A single leucine, at the end of a helix on the target's surface, lies at the middle of this site. A methionine sits just before it and a short loop just after, and a nanobody lays all three of its binding loops around them. The target is the N-terminal domain-containing protein of the co-chaperone DjlA from Paramagnetospirillum marisnigri, possibly one domain of it. Every structure and every binding effect described here was computed; none was measured.

Target sequence: MFLQHLDAGQRRALVIFAYYVMAADNEVAPEELAIVAALEHELGLEGCIHPGEMLVEPLFSEFPDRRSRMAVMLKLYAVAHADRKIHPKERAMLDDYARRIGLTEAEVAALDQWGQRHTALVEEARRLVEG

Starting nanobody: QVQLQESGGGLVQAGGSLRLSCAASGSISILSAMTWYRQAPGKQREWVATMFPLGKLNYASSVEGRFTLSRDNAKNTVYLQMNSLKPEDTAVYYCNLYRFGASYWGQGTQVTVSS

A model of the two together, with the target as the first chain:
């Protein structure tokens, strides 16, 4: 959603930021790796990101317009909510990214609320299928 | 700010084993690179092995199959297990920690492999 308009550099930057969010507590569980792997697949980057690329933080200037900034942050909030709770260190990192990329407090609140609702709908769907 | 201390070097017969340790003064980020280099007298520093972010391991072809990287997060330590040692492995071994433009080096530990 909205990610197909990102260029190749922006897609790589988004994936790297997603790894940073998932690794914020210095541990990455297999299910968290699967969440980022799904993002890589969505962006056409499956198998394309070398771990060495994570050693250099992507530039927030890679996202020069509001649409790209909101799309990236929307996805990062969705990734962070996908395991049903945001670790305090993940939330602190998202807050820092939102500030550095230039989002307002209202925009941050809207993205966070959307991420929570999105995850709740996915969980509801899972329960309907599985009981 | 991060200090690294290598240990575990020494004198060993060819075919023997040693385990080098690189202990950090603080937590080592899983998003860091931890690298072992070695330098023999009169030669340029040579890359040996790297533990990349998220634990991906790469080895120089001269040591692959004989050397193994591992880490102990509770001890903030990265290990280099060196098996089937050869006289050519004789060098001072250095560990390096790298993340976001910051690079930290240990002081080195001597490994000597006699024939």
């Amino acid at each position: 959603m909205f990610l197909q308009h990102l260029d190749a550099g922006q897609r790589r930057a988004l994936v790297i930021f997603a790894y940073y969010v998932m690794a914020a507590d210095n541990e990455v569980a297999p299910e968290e790796l699967a969440i980022v792997a799904a993002l890589e697949h969505e962006l056409g980057l499956e198998g394309c990101i070398h771990p060495g690329e994570m050693l250099v933080e992507p530039l927030f200037s890679e996202f020069p317009d509001r649409r790209s900034r909101m799309a990236v942050m929307l996805k990062l909030y969705a990734v962070a909510h996908a395991d049903r709770k945001i670790h305090p260190k993940e939330r602190a990192m998202l807050d820092d990214y939102a500030r550095r990329i230039g989002l307002t407090e209202a925009e941050v609140a809207a993205l966070d609320q959307w991420g929570q609702r999105h995850t709740a709908l996915v969980e509801e769907a899972r329960r309907l299928v599985e009981g | 700010q991060v200090q690294l201390q290598e240990s575990g070097g020494g004198l060993v017969q060819a075919g023997g084993s040693l385990r080098l340790s690189c202990a950090a003064s603080g937590s080592i980020s899983i998003l860091s690179a931890m690298t072992w280099y070695r330098q023999a007298p009169g030669k340029q520093r040579e890359w040996v092995a790297t533990m990349f972010p998220l634990g991906k391991l790469n080895y120089a072809s001269s040591v692959e199959g004989r050397f193994t990287l591992s880490r102990d997060n509770a001890k903030n330590t990265v290990y280099l297990q060196m098996n089937s040692l050869k006289p050519e492995d004789t060098a001072v071994y250095y560990c390096n920690l790298y993340r976001f433009g910051a690079s930290y080096w240990g002081q080195g530990t001597q490994v000597t492999v006699s024939s």

Residues are numbered sequentially along each chain as shown. The leucine is the target's L55, with M54 before it and V56 and E57 after. In the starting model, the binder's CDR3 placed F100 on Y20, L55, V56 and E57, with a backbone-to-backbone hydrogen bond to L55, while Y98 packed on L55. From CDR2, P53 covered P51, M54 and L55, and L54 reached Y19 and M54. From CDR1, L31 packed on Y20 and A23, A33 met L55, and the backbones of I28 and I30 hydrogen-bonded to N26.

The first round combined F52W, P53V and F100M. In the starting design F52 packed on the target's G52, and P53 and F100 made the contacts just described. As a result of these substitutions, predicted affinity decreased sharply, and the starting design remained the running best. The model settled on no reliable placement, so there were no new contacts to read. One possible reason is that valine lacks proline's rigidity at 53, but the three changes cannot be separated.

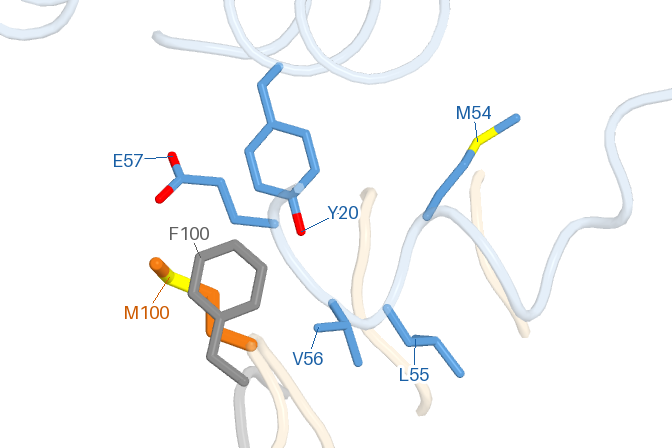
F100M, with the old side chain gray, the new one orange and the target's Y20, M54, L55, V56 and E57 blue. In every panel, a dashed line is a polar contact in that particular model; the text goes by what most predictions agree on, which may be fewer bonds.

The second round brought I30P, F52I and F100Y. I30 had packed on A23 and N26 and hydrogen-bonded to N26 through its backbone; F52 and F100 were as before. The way I see it, this trio was a heavy loss for predicted binding, and it was set aside. Again no dependable pose emerged. Proline has no backbone N–H to offer a hydrogen bond, which may have hurt at position 30.

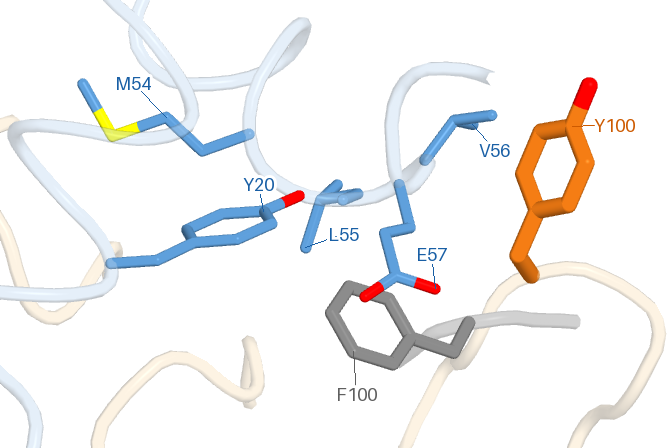
F100Y, laid onto the earlier design's pose, beside the target's Y20, M54, L55, V56 and E57.

Next came S32A, N58E and F100R. S32 had only grazed L55, N58 had no steady contact, and F100 held its aromatic place over Y20 and the loop. Binding-wise, the triple variant was improved, by prediction, and all three substitutions were carried forward. E58 gained a hydrogen bond to the target's H50, and L31 added M54 to its contacts, although R100 was modelled as only brushing L55. A basic side chain near the acidic E57 is a plausible benefit, though the round does not isolate it.

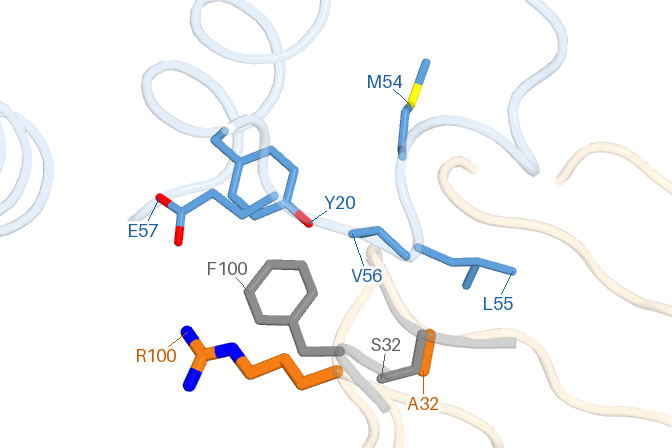
F100R and S32A near the target's Y20, M54, L55, V56 and E57.

The fourth round paired I30V with F52Y. In the running best, I30 packed on N26 and hydrogen-bonded to it through its backbone, while F52 packed on H50 and G52. The pair was expected to leave affinity for the target intact, and the running best stayed as it was. V30 and Y52 reproduced the contacts of the residues they replaced, as might be expected when one branched aliphatic replaces another and one aromatic ring another.

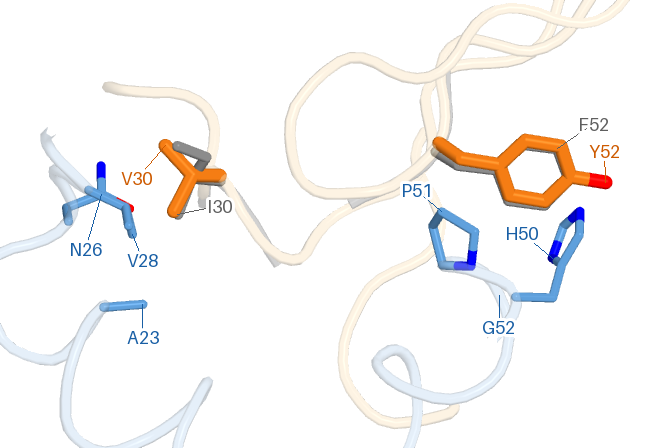
I30V and F52Y, with the target's A23, N26, V28, H50, P51 and G52.

I30V returned in the fifth round, now with F52L and E58N. The last of these removed the side chain that hydrogen-bonded to H50. Judged against the running best, the variant's modelled hold on the target was looser, and it was not kept. V30 still packed on N26, but the backbone hydrogen bonds from positions 28 and 30 were gone, L52 made only slight contact with H50 and P51, and N58 touched nothing steadily. The lost polar contacts may account for the decline.

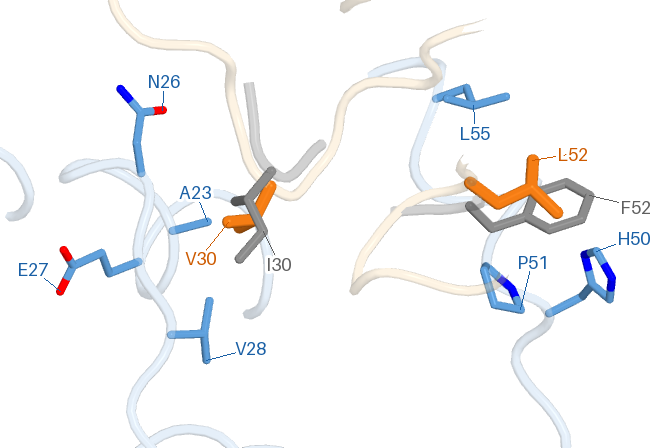
I30V and F52L, with the target's A23, N26, E27, V28, H50, P51 and L55.

The sixth round joined I30H to E58N, altering the residue beside N26 and, again, the partner of H50. As a result, predicted affinity decreased by a large margin, and the running best was unchanged. No trustworthy arrangement of the complex was found. Histidine is more polar than isoleucine and may suit the packing beside N26 poorly, but E58N could have contributed.

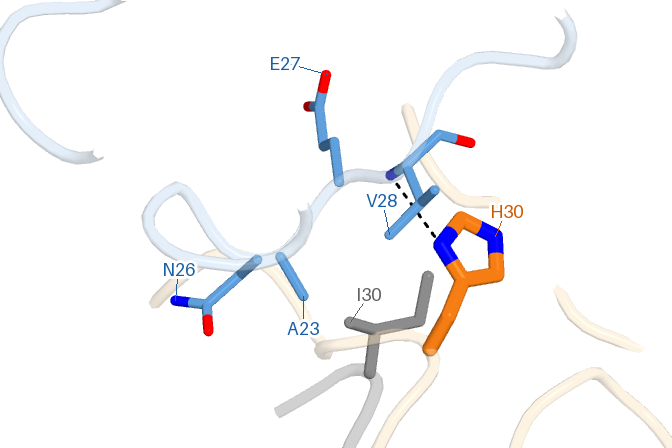
I30H, with the target's A23, N26, E27 and V28.

In the seventh round, I28V and S29V altered neighbors in CDR1. I28 had given N26 a backbone hydrogen bond, and S29 had lightly touched the same residue. The way I see it, the pair was a severe loss for predicted binding, and it was dropped. V28 packed on N26 and the binder's N73 offered it a new backbone hydrogen bond, but those from S27, I28 and I30 disappeared, as did L31's packing on M54. The likeliest reading is that CDR1 shifted and gave up more than it gained.

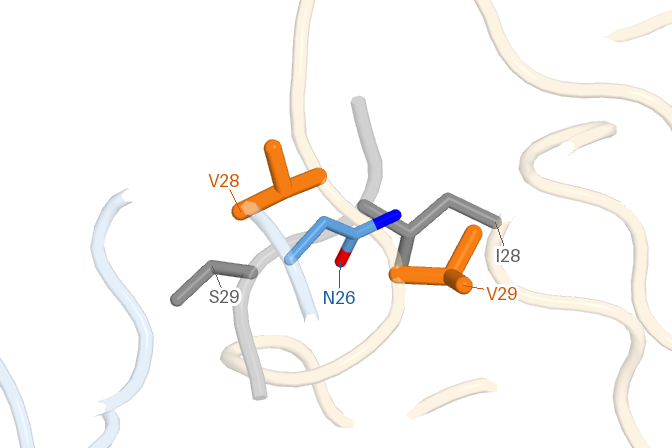
I28V and S29V at the target's N26, with the old binder laid onto the new pose.

The eighth round used I30V and F52L once more, this time with Y98I and with E58 left in place. Y98 had packed on L55. Binding-wise, this variant was improved in the prediction, and its three substitutions joined the running best. I98 kept the contact with L55. V30 now packed on N26, E27 and V28 and bonded to N26 backbone to backbone; L31 reached Y19, L54 reached L33, and G101 formed a backbone-to-backbone hydrogen bond with L55. Hydrogen bonds from S27, I28 and E58 were lost. Broader nonpolar packing may have outweighed them.

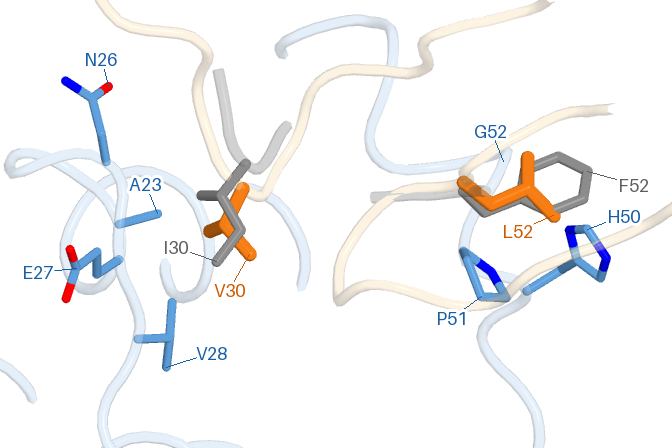
I30V and F52L, with the target's A23, N26, E27, V28, H50, P51 and G52.

A32S, R99G and R100M followed. A32 and R99 each made only slight contact with L55, but the binder's R100 now packed on Y20, formed a salt bridge with E57 and kept its backbone bond to L55, despite the target's own R100 lying close by. The trio was expected to lower affinity for the target, and the running best stood. M100 kept the packing and the backbone bond but, being uncharged, could not pair with E57, which is a reasonable explanation. V30 and L54 also lost some of their contacts.

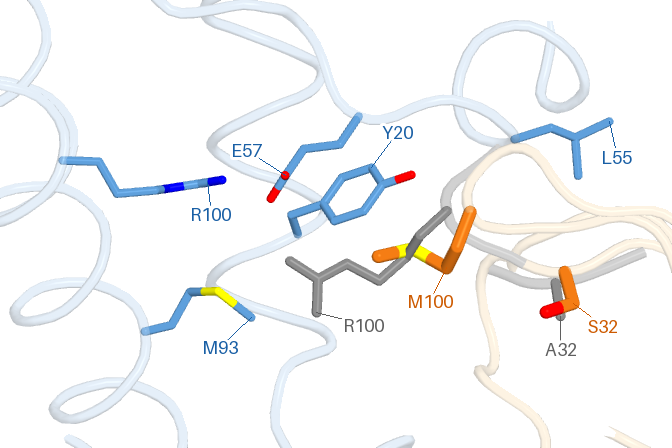
R100M and A32S, with the target's Y20, L55, E57, M93 and R100.

The tenth round changed all three loops through L31S, P53S and G101E. L31 packed on Y19, Y20, A23 and M54, P53 covered P51, M54 and L55, and G101 bonded to the backbone of L55. Judged against the running best, the variant's predicted hold was far looser, and none of it was retained. The model could not place the binder convincingly. Small, polar serines are poor substitutes for nonpolar side chains on such a surface, though G101E may also have mattered.

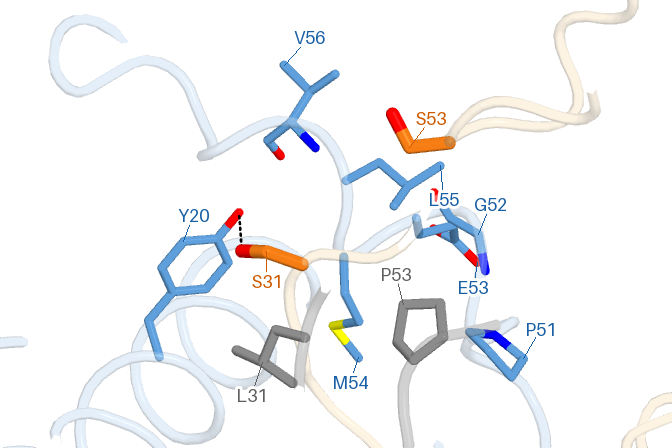
L31S and P53S, with the target's Y20, P51, G52, E53, M54, L55 and V56.

A33V, P53Y and G101M came next, all of them enlarging a side chain close to L55. As a result, predicted affinity decreased greatly, and the earlier design was kept. Contacts could not be assigned with any confidence. Crowding around L55 would fit, since every replacement was bulkier.

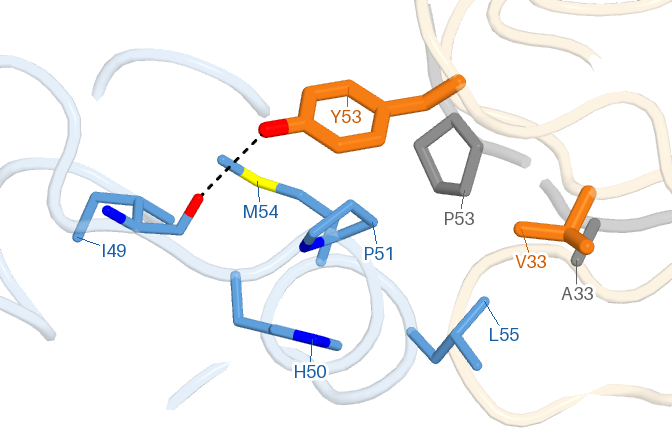
P53Y and A33V, with the target's I49, H50, P51, M54 and L55.

The twelfth round paired M34V with R99Q. M34 had no steady contact with the target, and R99 only skimmed L55. The way I see it, the pair was a gain for predicted binding, and both substitutions were carried forward. Neither position changed its own contacts. Elsewhere, S27 and I28 regained hydrogen bonds to N26 and V30 picked up A23, while V30 lost E27 and its backbone-to-backbone bond with N26. The contacts do not show how the two substitutions brought this about.

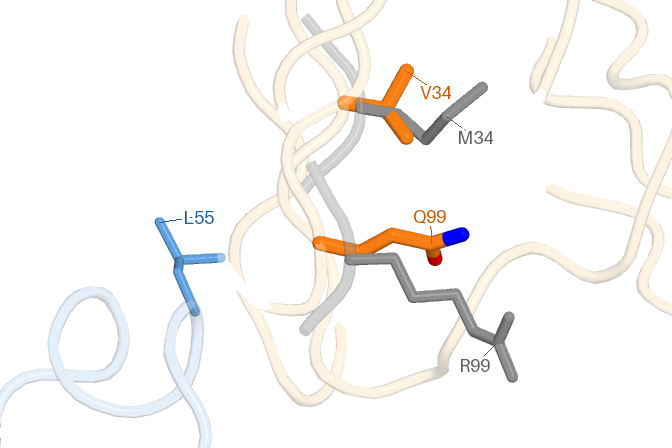
R99Q and M34V, with the target's L55.

A33Y and L54F put aromatic rings where A33 had packed on L55 and L54 on Y19, V28, L33 and M54. Binding-wise, the variant was badly impaired, according to the prediction, and it was discarded. Y33 packed on P51, G52 and L55, and its side chain hydrogen-bonded to the backbone of G52; F54 kept all of L54's partners. Yet L31 lost Y19, and P53 lost both M54 and L55. The larger rings probably displaced their neighbors.

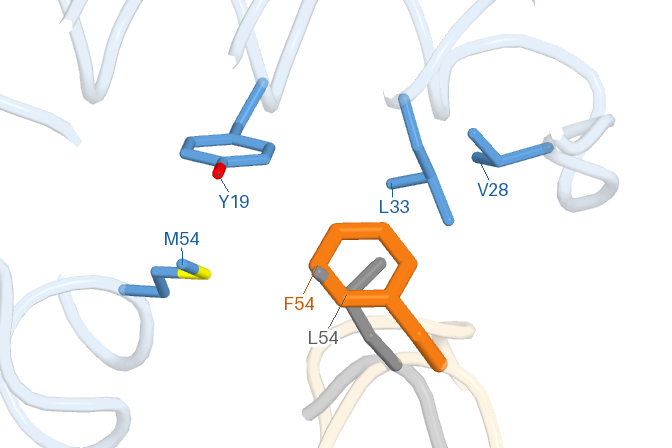
L54F, with the target's Y19, V28, L33 and M54.

V30I and G101N were tried together next. V30 packed on A23 and N26 with a backbone hydrogen bond to N26, and G101 had its backbone bond to L55. The pair was expected to lower affinity for the target, so the running best held. I30 repeated V30's contacts, while N101 kept the bond to L55, packed on V56 and added a side-chain hydrogen bond to the backbone of E57. The contacts therefore offer no explanation for the decline.

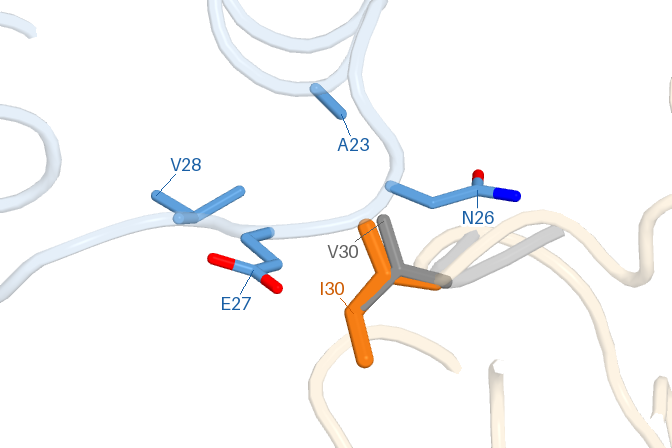
V30I, with the target's A23, N26, E27 and V28.

The fifteenth round combined L31I, P53L and R100V, touching two nonpolar contacts and the salt bridge to E57. Judged against the running best, the variant's hold was much looser in the model, and it was rejected. No pose could be relied on. Valine cannot replace arginine's charge, a likely part of the cost, but the other two changes may have added to it.

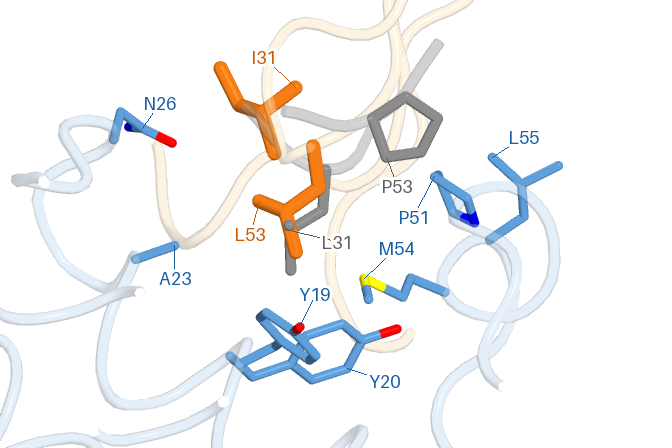
P53L and L31I, with the target's Y19, Y20, A23, N26, P51, M54 and L55.

L31Y and Q99V followed. L31 still packed on Y19, Y20, A23 and M54, and Q99 only grazed L55. As a result, predicted affinity decreased steeply, and the pair was not adopted. Y31 gained a side-chain hydrogen bond to the backbone of Y19 but lost Y20, and L54 lost L33. Tyrosine's size and polarity may fit this nonpolar patch less well than leucine.

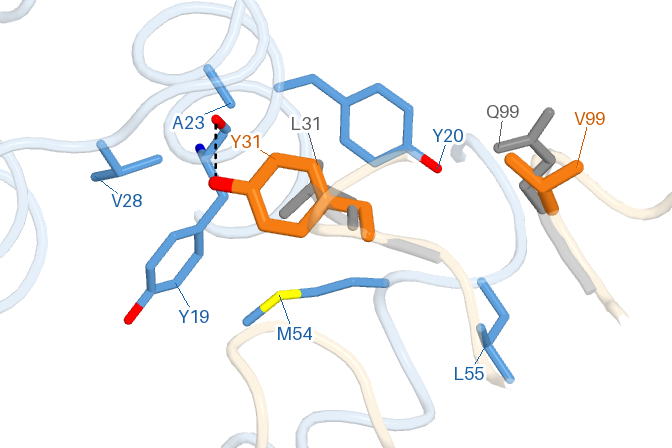
L31Y and Q99V, with the target's Y19, Y20, A23, V28, M54 and L55.

The best design overall was therefore the one set in the twelfth round. It differs from the start by I30V, S32A, M34V, F52L, N58E, Y98I, R99Q and F100R, and its predicted affinity is far higher.

Final nanobody: QVQLQESGGGLVQAGGSLRLSCAASGSISVLAAVTWYRQAPGKQREWVATMLPLGKLEYASSVEGRFTLSRDNAKNTVYLQMNSLKPEDTAVYYCNLIQRGASYWGQGTQVTVSS

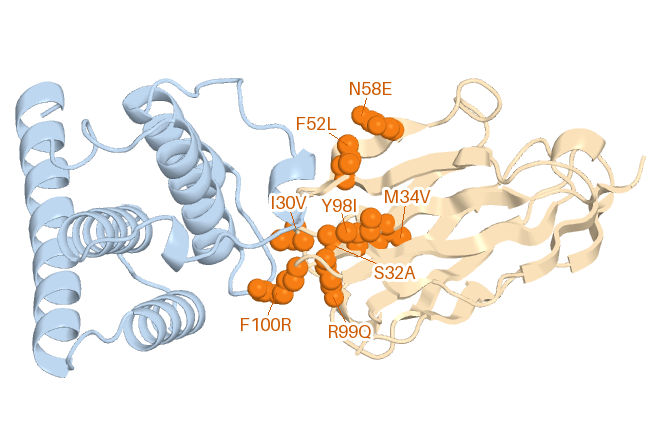
The final complex, target pale blue and binder pale orange, with the side chains that differ from the start as orange spheres.

What this target wants, so far as the predictions show, is a compact nonpolar surface around M54 and L55, framed by hydrogen bonds to N26 and a positive charge facing E57. No substitution was tested alone, so each lesson is a tendency. The predictions favor leucine at 31, where serine, isoleucine and tyrosine all appeared in heavy losses, and proline at 53, where valine, serine, tyrosine and leucine did. Position 33 is best kept small, and leucine at 54 looks preferable to phenylalanine. At 30, valine or isoleucine preserves the contacts with N26, while proline and histidine came with large losses; I28 and S29 are best left alone. Isoleucine at 98 keeps the contact with L55. Arginine suits position 100, next to E57, better than the uncharged side chains tried there, and glycine at 101 is the safer choice. Position 52 is more forgiving, accepting tyrosine or leucine in some combinations. Glutamate at 58 is favored only weakly, since its bond to H50 vanished in a round that improved. Above all, avoid polar or bulky replacements where the binder meets M54 and L55, and do not count a new hydrogen bond as a gain if neighboring contacts pay for it.